# A helical minibinder against protein canopy homolog 1

The starting design is a 68-residue minibinder that lays its first and third helices against a largely loop-built surface of protein canopy homolog 1 from Xenopus laevis.

Target: KRDPILYCGACRALVDELLYEIRKVNPKKTVDVGSFRISPDGKQEQNKVPFAKSELYLTDVLEEICEKMNDYGLYVDPTTQEKSYKRFAPRDNEGIGSVDFKNFQFNPEESNSLKYACERVVEEHEDEVLSVITKENDNLADKLCTEETGLCKEYLHNEL

Starting binder: MLSAREVAKEVQRLRRLIPHWPPSQRPEVERILDDMERDLRRAKTPEEANRAFQEVMEKLDEIQERGQ

Computed backbone of the complex, before any changes:
């Protein structure tokens, strides 16, 4: 019932946008994710995480992150004709660069659908998003979108 | 069909990119986007709207390639 290209695209775009927001934060800024645990020797345990990957920051970012789907469009690979959602907008300090405009398709109902799908992914999978983003360091889109949520499909038998 | 508000919204997605274009190319990009808005408002079917959008994308790609 759900369009797999749409929901996979929303999930991957969500990760892209979250990673971009994380990169904008001072990497040395930390926050205590405190528990009141006292070790057997009487010292208080102190757990610190980067602020950019803290639950406090990420839940705030997730509140409006799906507005960023306006920067994405439906891309059709000119060789394979495969459809995927890709970012067409440059980042804040980039020039127009080599955006591949001619291979993006316009469909106004699809742009609203990507934002809606993003909102559904956030609503249904927030715990997985927070877990993957805070605990993993690489391949985050694959880990969230293929492994944890199944929103993207991979050819697993080809790996074996 | 798209309302005037929906057309303006879709065109605005590309107008937001104008500062990323080299200054020398911005007037041409602005004219293309103005024409896009007019063509989308005149489109009578989804297929006409998609074609108008595709034509704009091809023009923007051509301008970008000239600047490389």
């Amino acid at each position: 019932k759900r369009d797999p290209i749409l929901y996979c695209g929303a999930c991957r775009a969500l990760v892209d946008e979250l990673l971009y927001e994380i990169r904008k934060v001072n990497p040395k800024k930390t926050v205590d994710v405190g528990s009141f645990r006292i070790s057997p020797d009487g010292k208080q345990e102190q757990n610190k995480v980067p602020f950019a990957k803290s639950e406090l920051y990420l839940t705030d970012v997730l509140e409006e992150i799906c507005e960023k789907m306006n920067d994405y469009g439906l891309y059709v690979d000119p060789t394979t004709q495969e459809k995927s959602y890709k970012r067409f907008a440059p980042r804040d300090n980039e020039g127009i660069g080599s955006v591949d405009f001619k291979n993006f398709q316009f469909n106004p109902e699809e742009s609203n659908s990507l934002k809606y799908a993003c909102e559904r992914v956030v609503e249904e999978h927030e715990d997985e998003v927070l877990s993957v983003i805070t605990k993993e360091n690489d391949n985050l889109a694959d880990k969230l979108c293929t492994e944890e949520t199944g929103l993207c499909k991979e050819y697993l038998h080809n790996e074996l | 069909m798209l309302s005037a508000r929906e057309v303006a919204k879709e065109v605005q997605r590309l107008r937001r990119l104008i500062p990323h274009w080299p200054p020398s190319q911005r007037p041409e990009v602005e004219r293309i986007l103005d024409d896009m808005e007019r063509d989308l408002r005149r489109a009578k079917t989804p297929e006409e709207a998609n074609r108008a959008f595709q034509e704009v994308m091809e023009k923007l790609d051509e301008i970008q390639e000239r600047g490389q």

All structures here are modeled, so every effect on binding is a prediction rather than a measurement.

Binder Leu17 nestles among target Phe88, Ala89, Pro90, Ile96 and Phe101, while binder His20 pairs backbone to backbone with Ile96. On helix 3, Phe53 meets target Phe106 and Asp61 forms a salt bridge with target Lys102. Throughout, residues numbered 70 or above are the target's, and the rest are the binder's. Each candidate is compared with the parent sequence, the best design so far.

## 1. Asparagine 50 to valine

Asn50, on helix 3, grazes target Phe106 and Asn107. Expected effect on affinity: essentially none. Val50 packs against Phe106 and Pro108, but Leu2 and Glu10 leave Pro108, perhaps cancelling the gain. The parent stays.

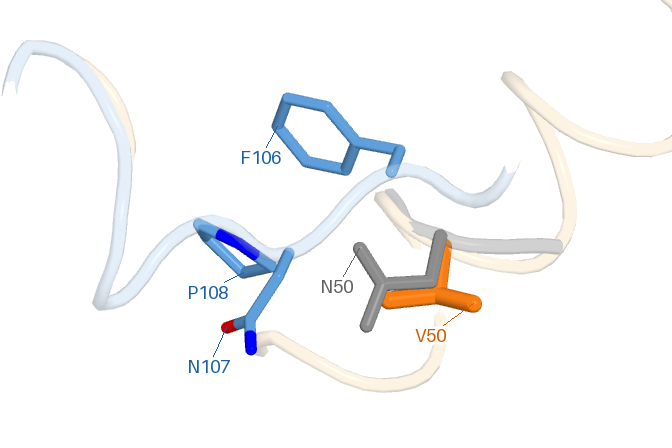
Asparagine 50 (gray) to valine (orange), with target Phe106, Asn107 and Pro108 (blue). These views use one predicted model apiece and draw its polar contacts as dashes; the text counts only contacts that most of the models share.

## 2. Positions 10, 43, 60 and 61

Glutamate 10 goes to methionine, alanine 43 to valine, leucine 60 to phenylalanine and aspartate 61 to asparagine. Glu10 touches target Phe106, Pro108 and Ser111, Leu60 and Asp61 touch Phe101, and Ala43 lies outside the interface. This variant should bind about as well as the parent, which stays. Asn61 still meets Lys102 without the salt bridge, suggesting that the charge is dispensable in this combination.

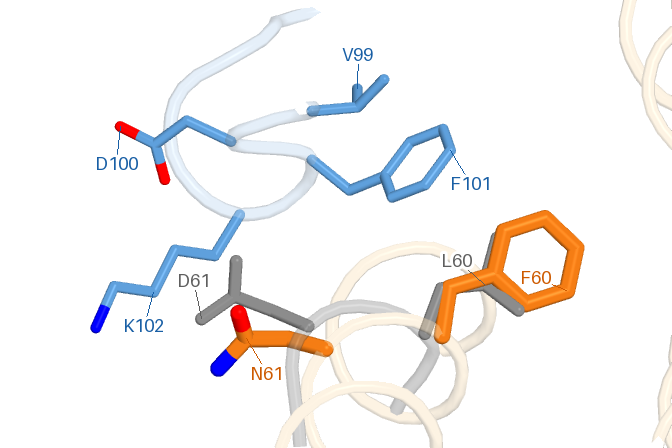
Aspartate 61 to asparagine and leucine 60 to phenylalanine, beside target Val99 through Lys102.

## 3. Tryptophan 21 to phenylalanine

Trp21, in the loop after helix 1, rests on target Ile96 and Phe101. Binding is predicted to get neither stronger nor weaker. The smaller ring keeps only Ile96, so reaching Phe101 from here seems optional. Tryptophan stays.

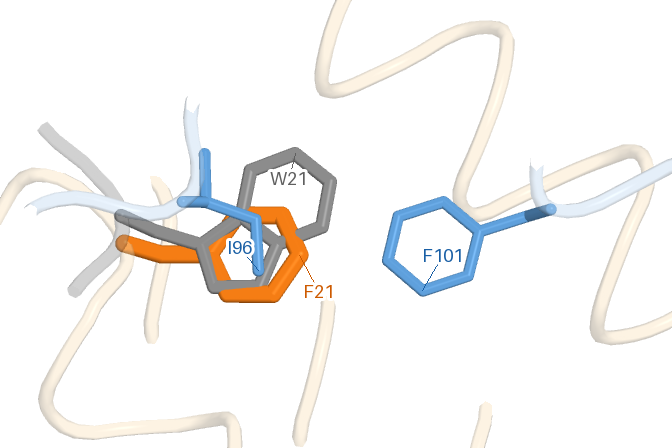
Tryptophan 21 to phenylalanine, with target Ile96 and Phe101.

## 4. Glutamine 64 to isoleucine

Gln64, late in helix 3, hydrogen-bonds to the target backbone at Gly97 and Val99. With isoleucine present, the binder's modeled grip holds steady. Ile64 lies against Ile96, Gly97 and Phe101, apparently an even trade of hydrogen bonds for nonpolar contact. The parent stays.

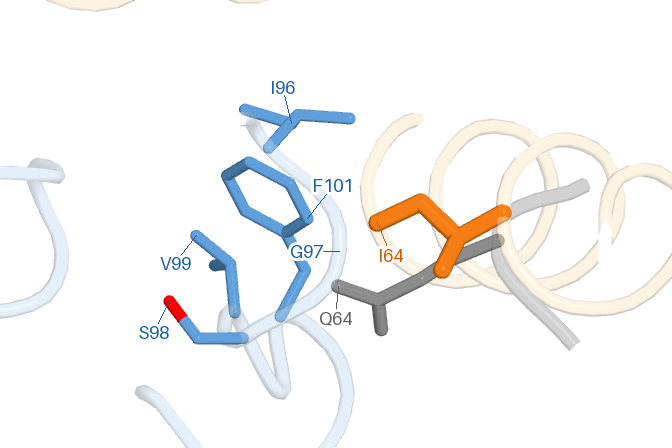
Glutamine 64 to isoleucine, with target Ile96, Gly97 and Phe101.

## 5. Positions 14, 40, 64 and 68

Consider leucine 14 to lysine, leucine 40 to tryptophan, glutamine 64 to histidine and glutamine 68 to lysine. Leu14 skims target Phe88, both glutamines lie by Gly97, and Leu40 has no steady partner. Predicted binding worsens greatly, and the set is dropped. Although Trp40 reaches Phe106, Lys14 brings a charge against nonpolar Phe88, one possible cost.

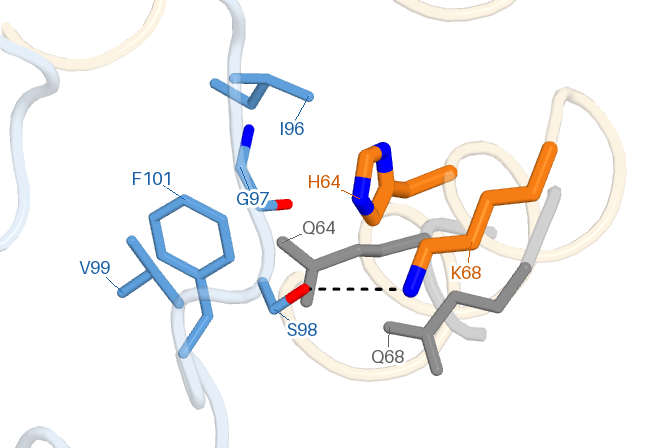
Glutamine 64 to histidine and glutamine 68 to lysine, with target Ile96, Gly97 and Ser98.

## 6. Glutamate 10 to serine

Glu10, on helix 1, touches target Phe106 and Pro108 and hydrogen-bonds to Ser111. Effect on affinity: little or none expected. Ser10 merely brushes Pro108, implying that glutamate's contacts bring little net benefit. The parent stays.

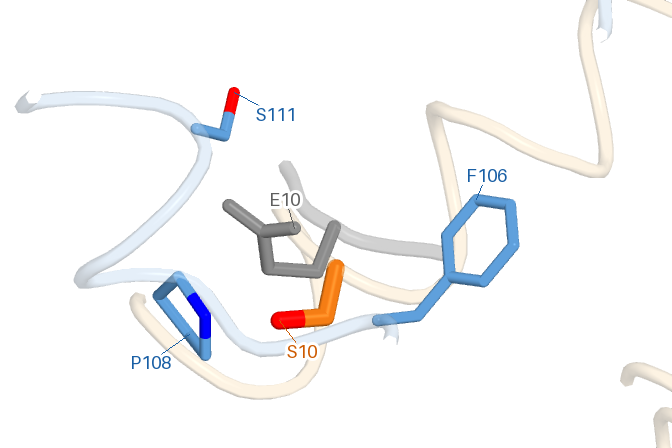
Glutamate 10 to serine, with target Phe106, Pro108 and Ser111.

## 7. Positions 10, 13, 16 and 64

Glutamate 10 goes to phenylalanine, arginine 13 to tryptophan, arginine 16 to leucine and glutamine 64 to asparagine. Arg13 hydrogen-bonds to the target backbone at Asn70 and Tyr72, and Arg16 pairs with Asp71. The variant should bind far less tightly than the parent, which stays. Trp13 lies on Asn70 and Phe88, while Leu17 loses Ile96 and His20 loses Asp92 and Glu94. The added bulk may unseat helix 1.

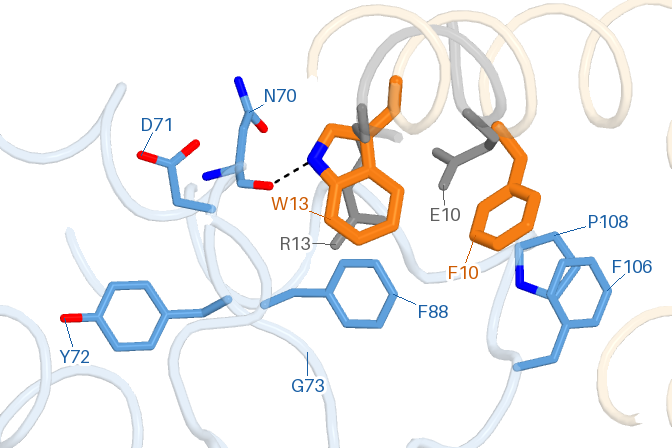
Arginine 13 to tryptophan and glutamate 10 to phenylalanine, with target Asn70, Phe88 and Phe106.

## 8. Methionine 57 to leucine

Met57, on helix 3, touches target Phe101. The predicted effect is stronger binding. Leu57 contacts Lys102 and Phe106 as well, and its branched, less flexible side chain probably fits better between the aromatic rings. The mutation joins the parent sequence.

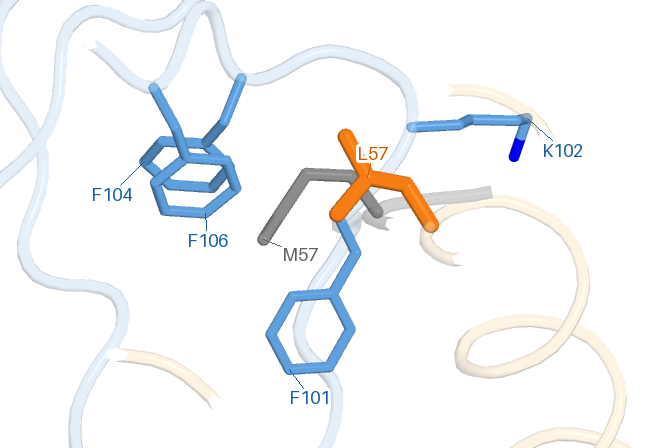
Methionine 57 to leucine, with target Phe101, Lys102 and Phe106.

## 9. Positions 10, 13, 14 and 64

Glutamate 10 goes to methionine, arginine 13 to valine, leucine 14 to phenylalanine and glutamine 64 to isoleucine. Glu10 lies along target Phe106 through Pro108, Leu14 touches Phe101, and the other two hydrogen-bond to the target backbone. With these mutations, the hold is expected to loosen sharply, so the parent stays. Val13 and Phe14 both meet Phe88 and those hydrogen bonds disappear, but the contacts single out no cause.

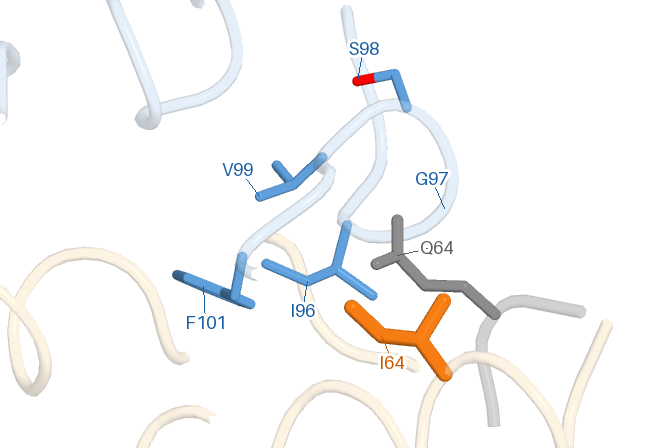
Glutamine 64 to isoleucine, with target Ile96 and Phe101.

## 10. Positions 9, 13, 16 and 55

Consider lysine 9 to glutamate, arginine 13 to valine, arginine 16 to glycine and glutamate 55 to arginine. Lys9 touches target Pro108, Arg13 meets Asn70, Tyr72 and Phe88, Arg16 grazes Asn70, and Glu55 has no steady partner. Predicted binding improves, and all four are carried forward. Glu9 keeps Pro108 and Val13 keeps Phe88, with no new contact to explain the gain. Less positive charge on helix 1 may help.

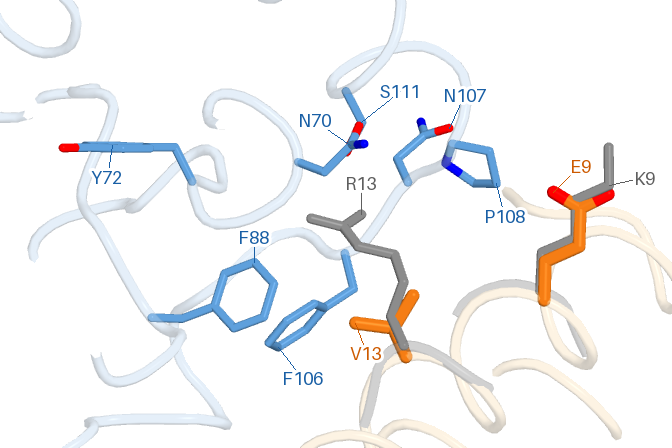
Arginine 13 to valine and lysine 9 to glutamate, with target Asn70, Phe88 and Pro108.

## 11. Positions 9, 57, 61 and 64

Glutamate 9 goes to arginine, leucine 57 to methionine, aspartate 61 to glutamate and glutamine 64 to tyrosine. Glu9 touches target Pro108, and the others surround Phe101. Predicted effect on affinity: strongly detrimental. The binder docks differently, with Arg9 at Asn70, Phe88 and Ser111 and the mutated helix 3 positions disengaged, which probably accounts for the loss. The parent stays.

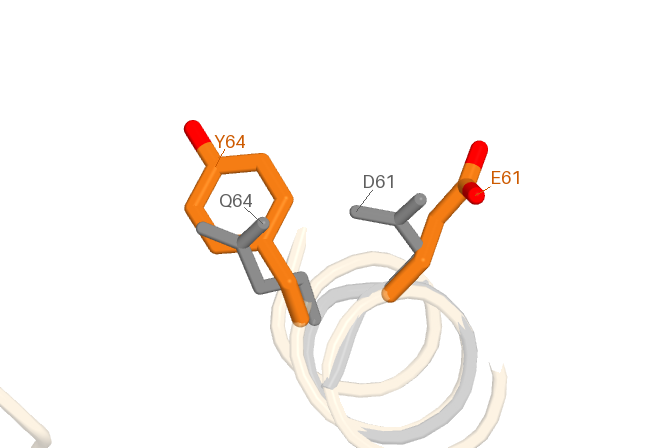
Aspartate 61 to glutamate and glutamine 64 to tyrosine, with the parent overlaid on the new pose and no target residue near enough to draw.

## 12. Glutamine 64 to isoleucine

In the current parent, Gln64 hydrogen-bonds to target Gly97 and Val99. The isoleucine variant should bind about equally well. Ile64 touches Ile96, Val99 and Phe101, while Trp21 leaves Phe101, again a seemingly even exchange. The parent stays.

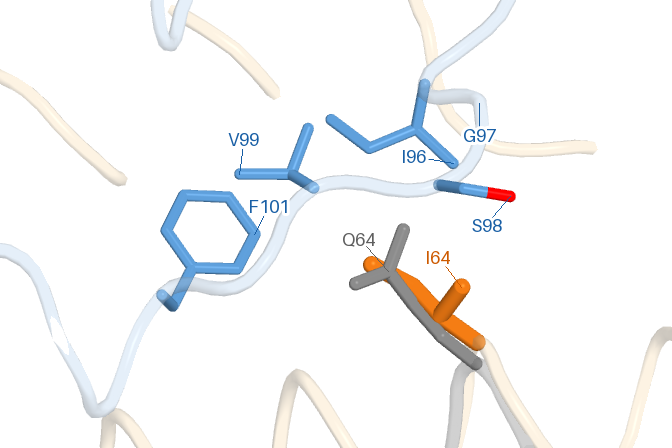
Glutamine 64 to isoleucine, with target Ile96, Val99 and Phe101.

## 13. Positions 10, 21, 57 and 61

Glutamate 10 goes to glutamine, tryptophan 21 to phenylalanine, leucine 57 to methionine and aspartate 61 to glutamate. Glu10 borders target Phe106, and the others touch Phe101. Binding is predicted to get much weaker, so the parent stays. The binder shifts, Met57 loses Lys102 and Phe106, and Glu61 keeps the salt bridge without aspartate's hydrogen bonds to the backbone. Helix 3 probably seats less well.

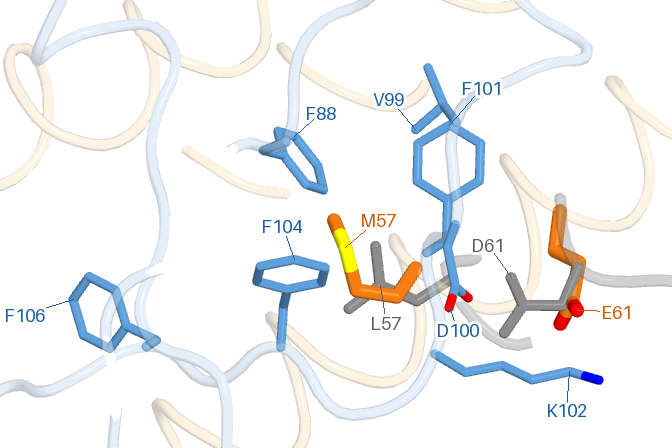
Aspartate 61 to glutamate and leucine 57 to methionine, with target Phe88, Phe101 and Lys102.

## 14. Positions 9, 17, 61 and 64

Glutamate 9 goes to arginine, leucine 17 to methionine, aspartate 61 to histidine and glutamine 64 to threonine. Glu9 touches target Pro108, while the rest flank Phe101. With this set present, the modeled hold loosens greatly. The binder moves, Arg9 approaches Asn70 and the like-charged Lys115, and His61 lacks aspartate's polar bonds. Either mutation could contribute. The parent stays.

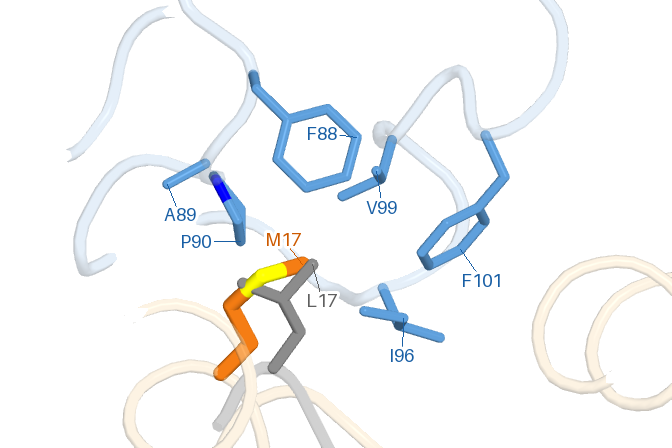
Leucine 17 to methionine, with target Phe88, Pro90, Val99 and Phe101.

## 15. Positions 2, 10, 14 and 64

Consider leucine 2 to methionine, glutamate 10 to methionine, leucine 14 to phenylalanine and glutamine 64 to isoleucine. Leu2 touches target Asn107, Glu10 and Leu14 meet Phe106, and Gln64 bonds to Gly97 and Val99. Predicted binding improves slightly, and all four enter the parent. Both methionines cover Phe106 and Pro108, plausibly burying more nonpolar surface. Three of these mutations also appear in candidate 9, so their value seems to depend on the surrounding sequence.

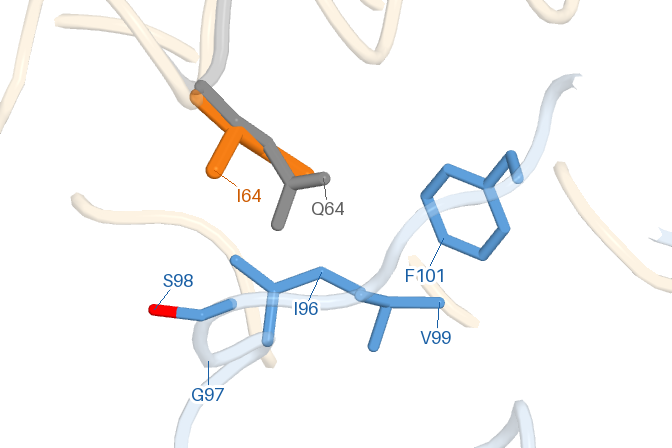
Glutamine 64 to isoleucine, beside target Ile96 and Phe101.

## 16. Positions 10, 20, 57 and 61

Methionine 10 goes to phenylalanine, histidine 20 to glutamate, leucine 57 to tryptophan and aspartate 61 to tyrosine. Met10 and Leu57 touch target Phe106, His20 bonds to Glu94 and Ile96, and Asp61 holds Lys102. Expected effect on affinity: severely detrimental. No reliable bound arrangement emerges, so crowding by the rings and repulsion between Glu20 and target Asp92 remain conjectures. The parent stays.

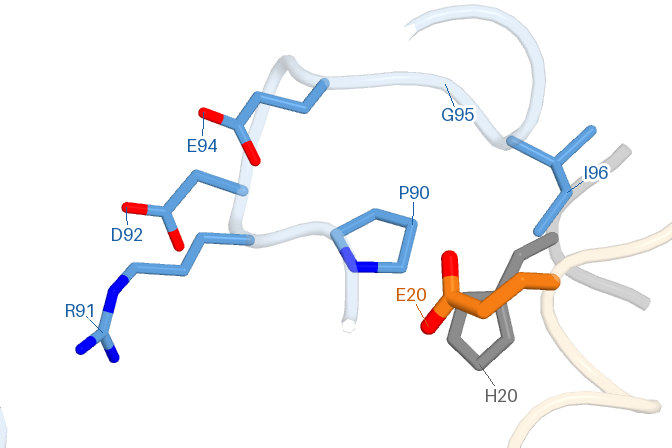
Histidine 20 to glutamate, with target Pro90, Asp92, Glu94 and Ile96.

## 17. Aspartate 61 to glutamate

Asp61 hydrogen-bonds to the backbone of target Phe101 and Lys102, alongside its salt bridge. The variant should bind less tightly than the parent. Glu61 only skims these residues, and Leu17 loses Phe88 and Ala89. Since the charge is unchanged, the extra methylene probably spoils the geometry. Aspartate stays.

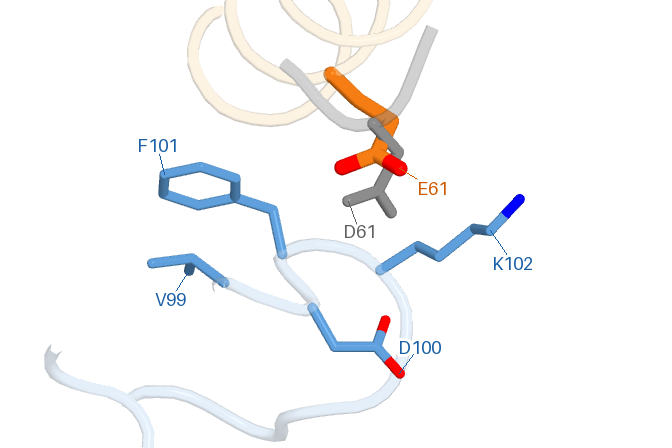
Aspartate 61 to glutamate, with target Val99 through Lys102.

## 18. Glutamate 9 to phenylalanine

Glu9, on helix 1, now just brushes target Pro108. The predicted effect is much weaker binding. Phe9 settles against Asn70 and Ser111, while Met2 loses Phe106 and Asn107 and Glu6 loses Pro108. Like Arg9 earlier, the ring may draw helix 1 toward Asn70 and out of position. The parent stays.

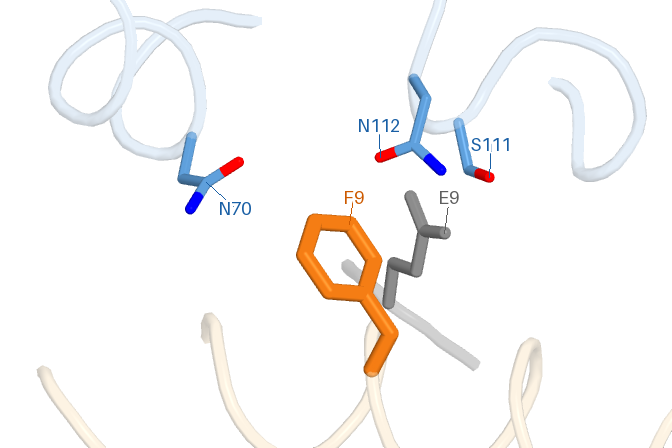
Glutamate 9 to phenylalanine, with the parent overlaid on the new pose beside target Asn70, Ser111 and Asn112.

## What this target wants

The best design is candidate 15, which also carries the mutations of candidates 8 and 10 and is predicted to bind far better than the start.

Final binder: MMSAREVAEMVQVFRGLIPHWPPSQRPEVERILDDMERDLRRAKTPEEANRAFQRVLEKLDEIIERGQ

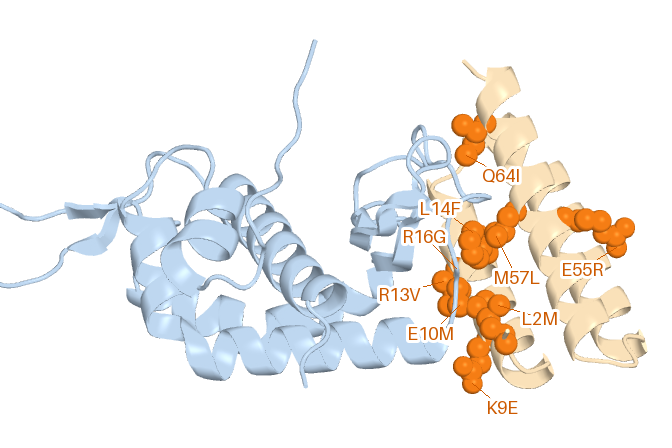
The final complex, with the target pale blue, the binder pale orange and side chains that differ from the start as orange spheres.

The predictions favor a nonpolar face spread over the target's loops. Binder Val13 and Leu17 cover target Phe88; Phe14, Leu57, Leu60 and Ile64 surround Phe101; and Met2, Met10 and Phe53 meet Phe106. Leucine in place of methionine at 57 is the only gain traced to a single mutation.

Polar anchors appear to align this face. Position 61 favors short aspartate over glutamate for reaching the backbone of Phe101 and Lys102, with asparagine tolerated in one combination. His20 holds the backbone at Glu94 and Ile96, though it is never varied alone. Positions 10, 21, 50 and 64 each tolerate the single substitution tried.

The predictions disfavor a longer side chain at 61 and phenylalanine at 9. With less certainty, because the mutations come in groups, they also disfavor arginine at 9, lysine at 14 and large rings at 10, 13 or 57.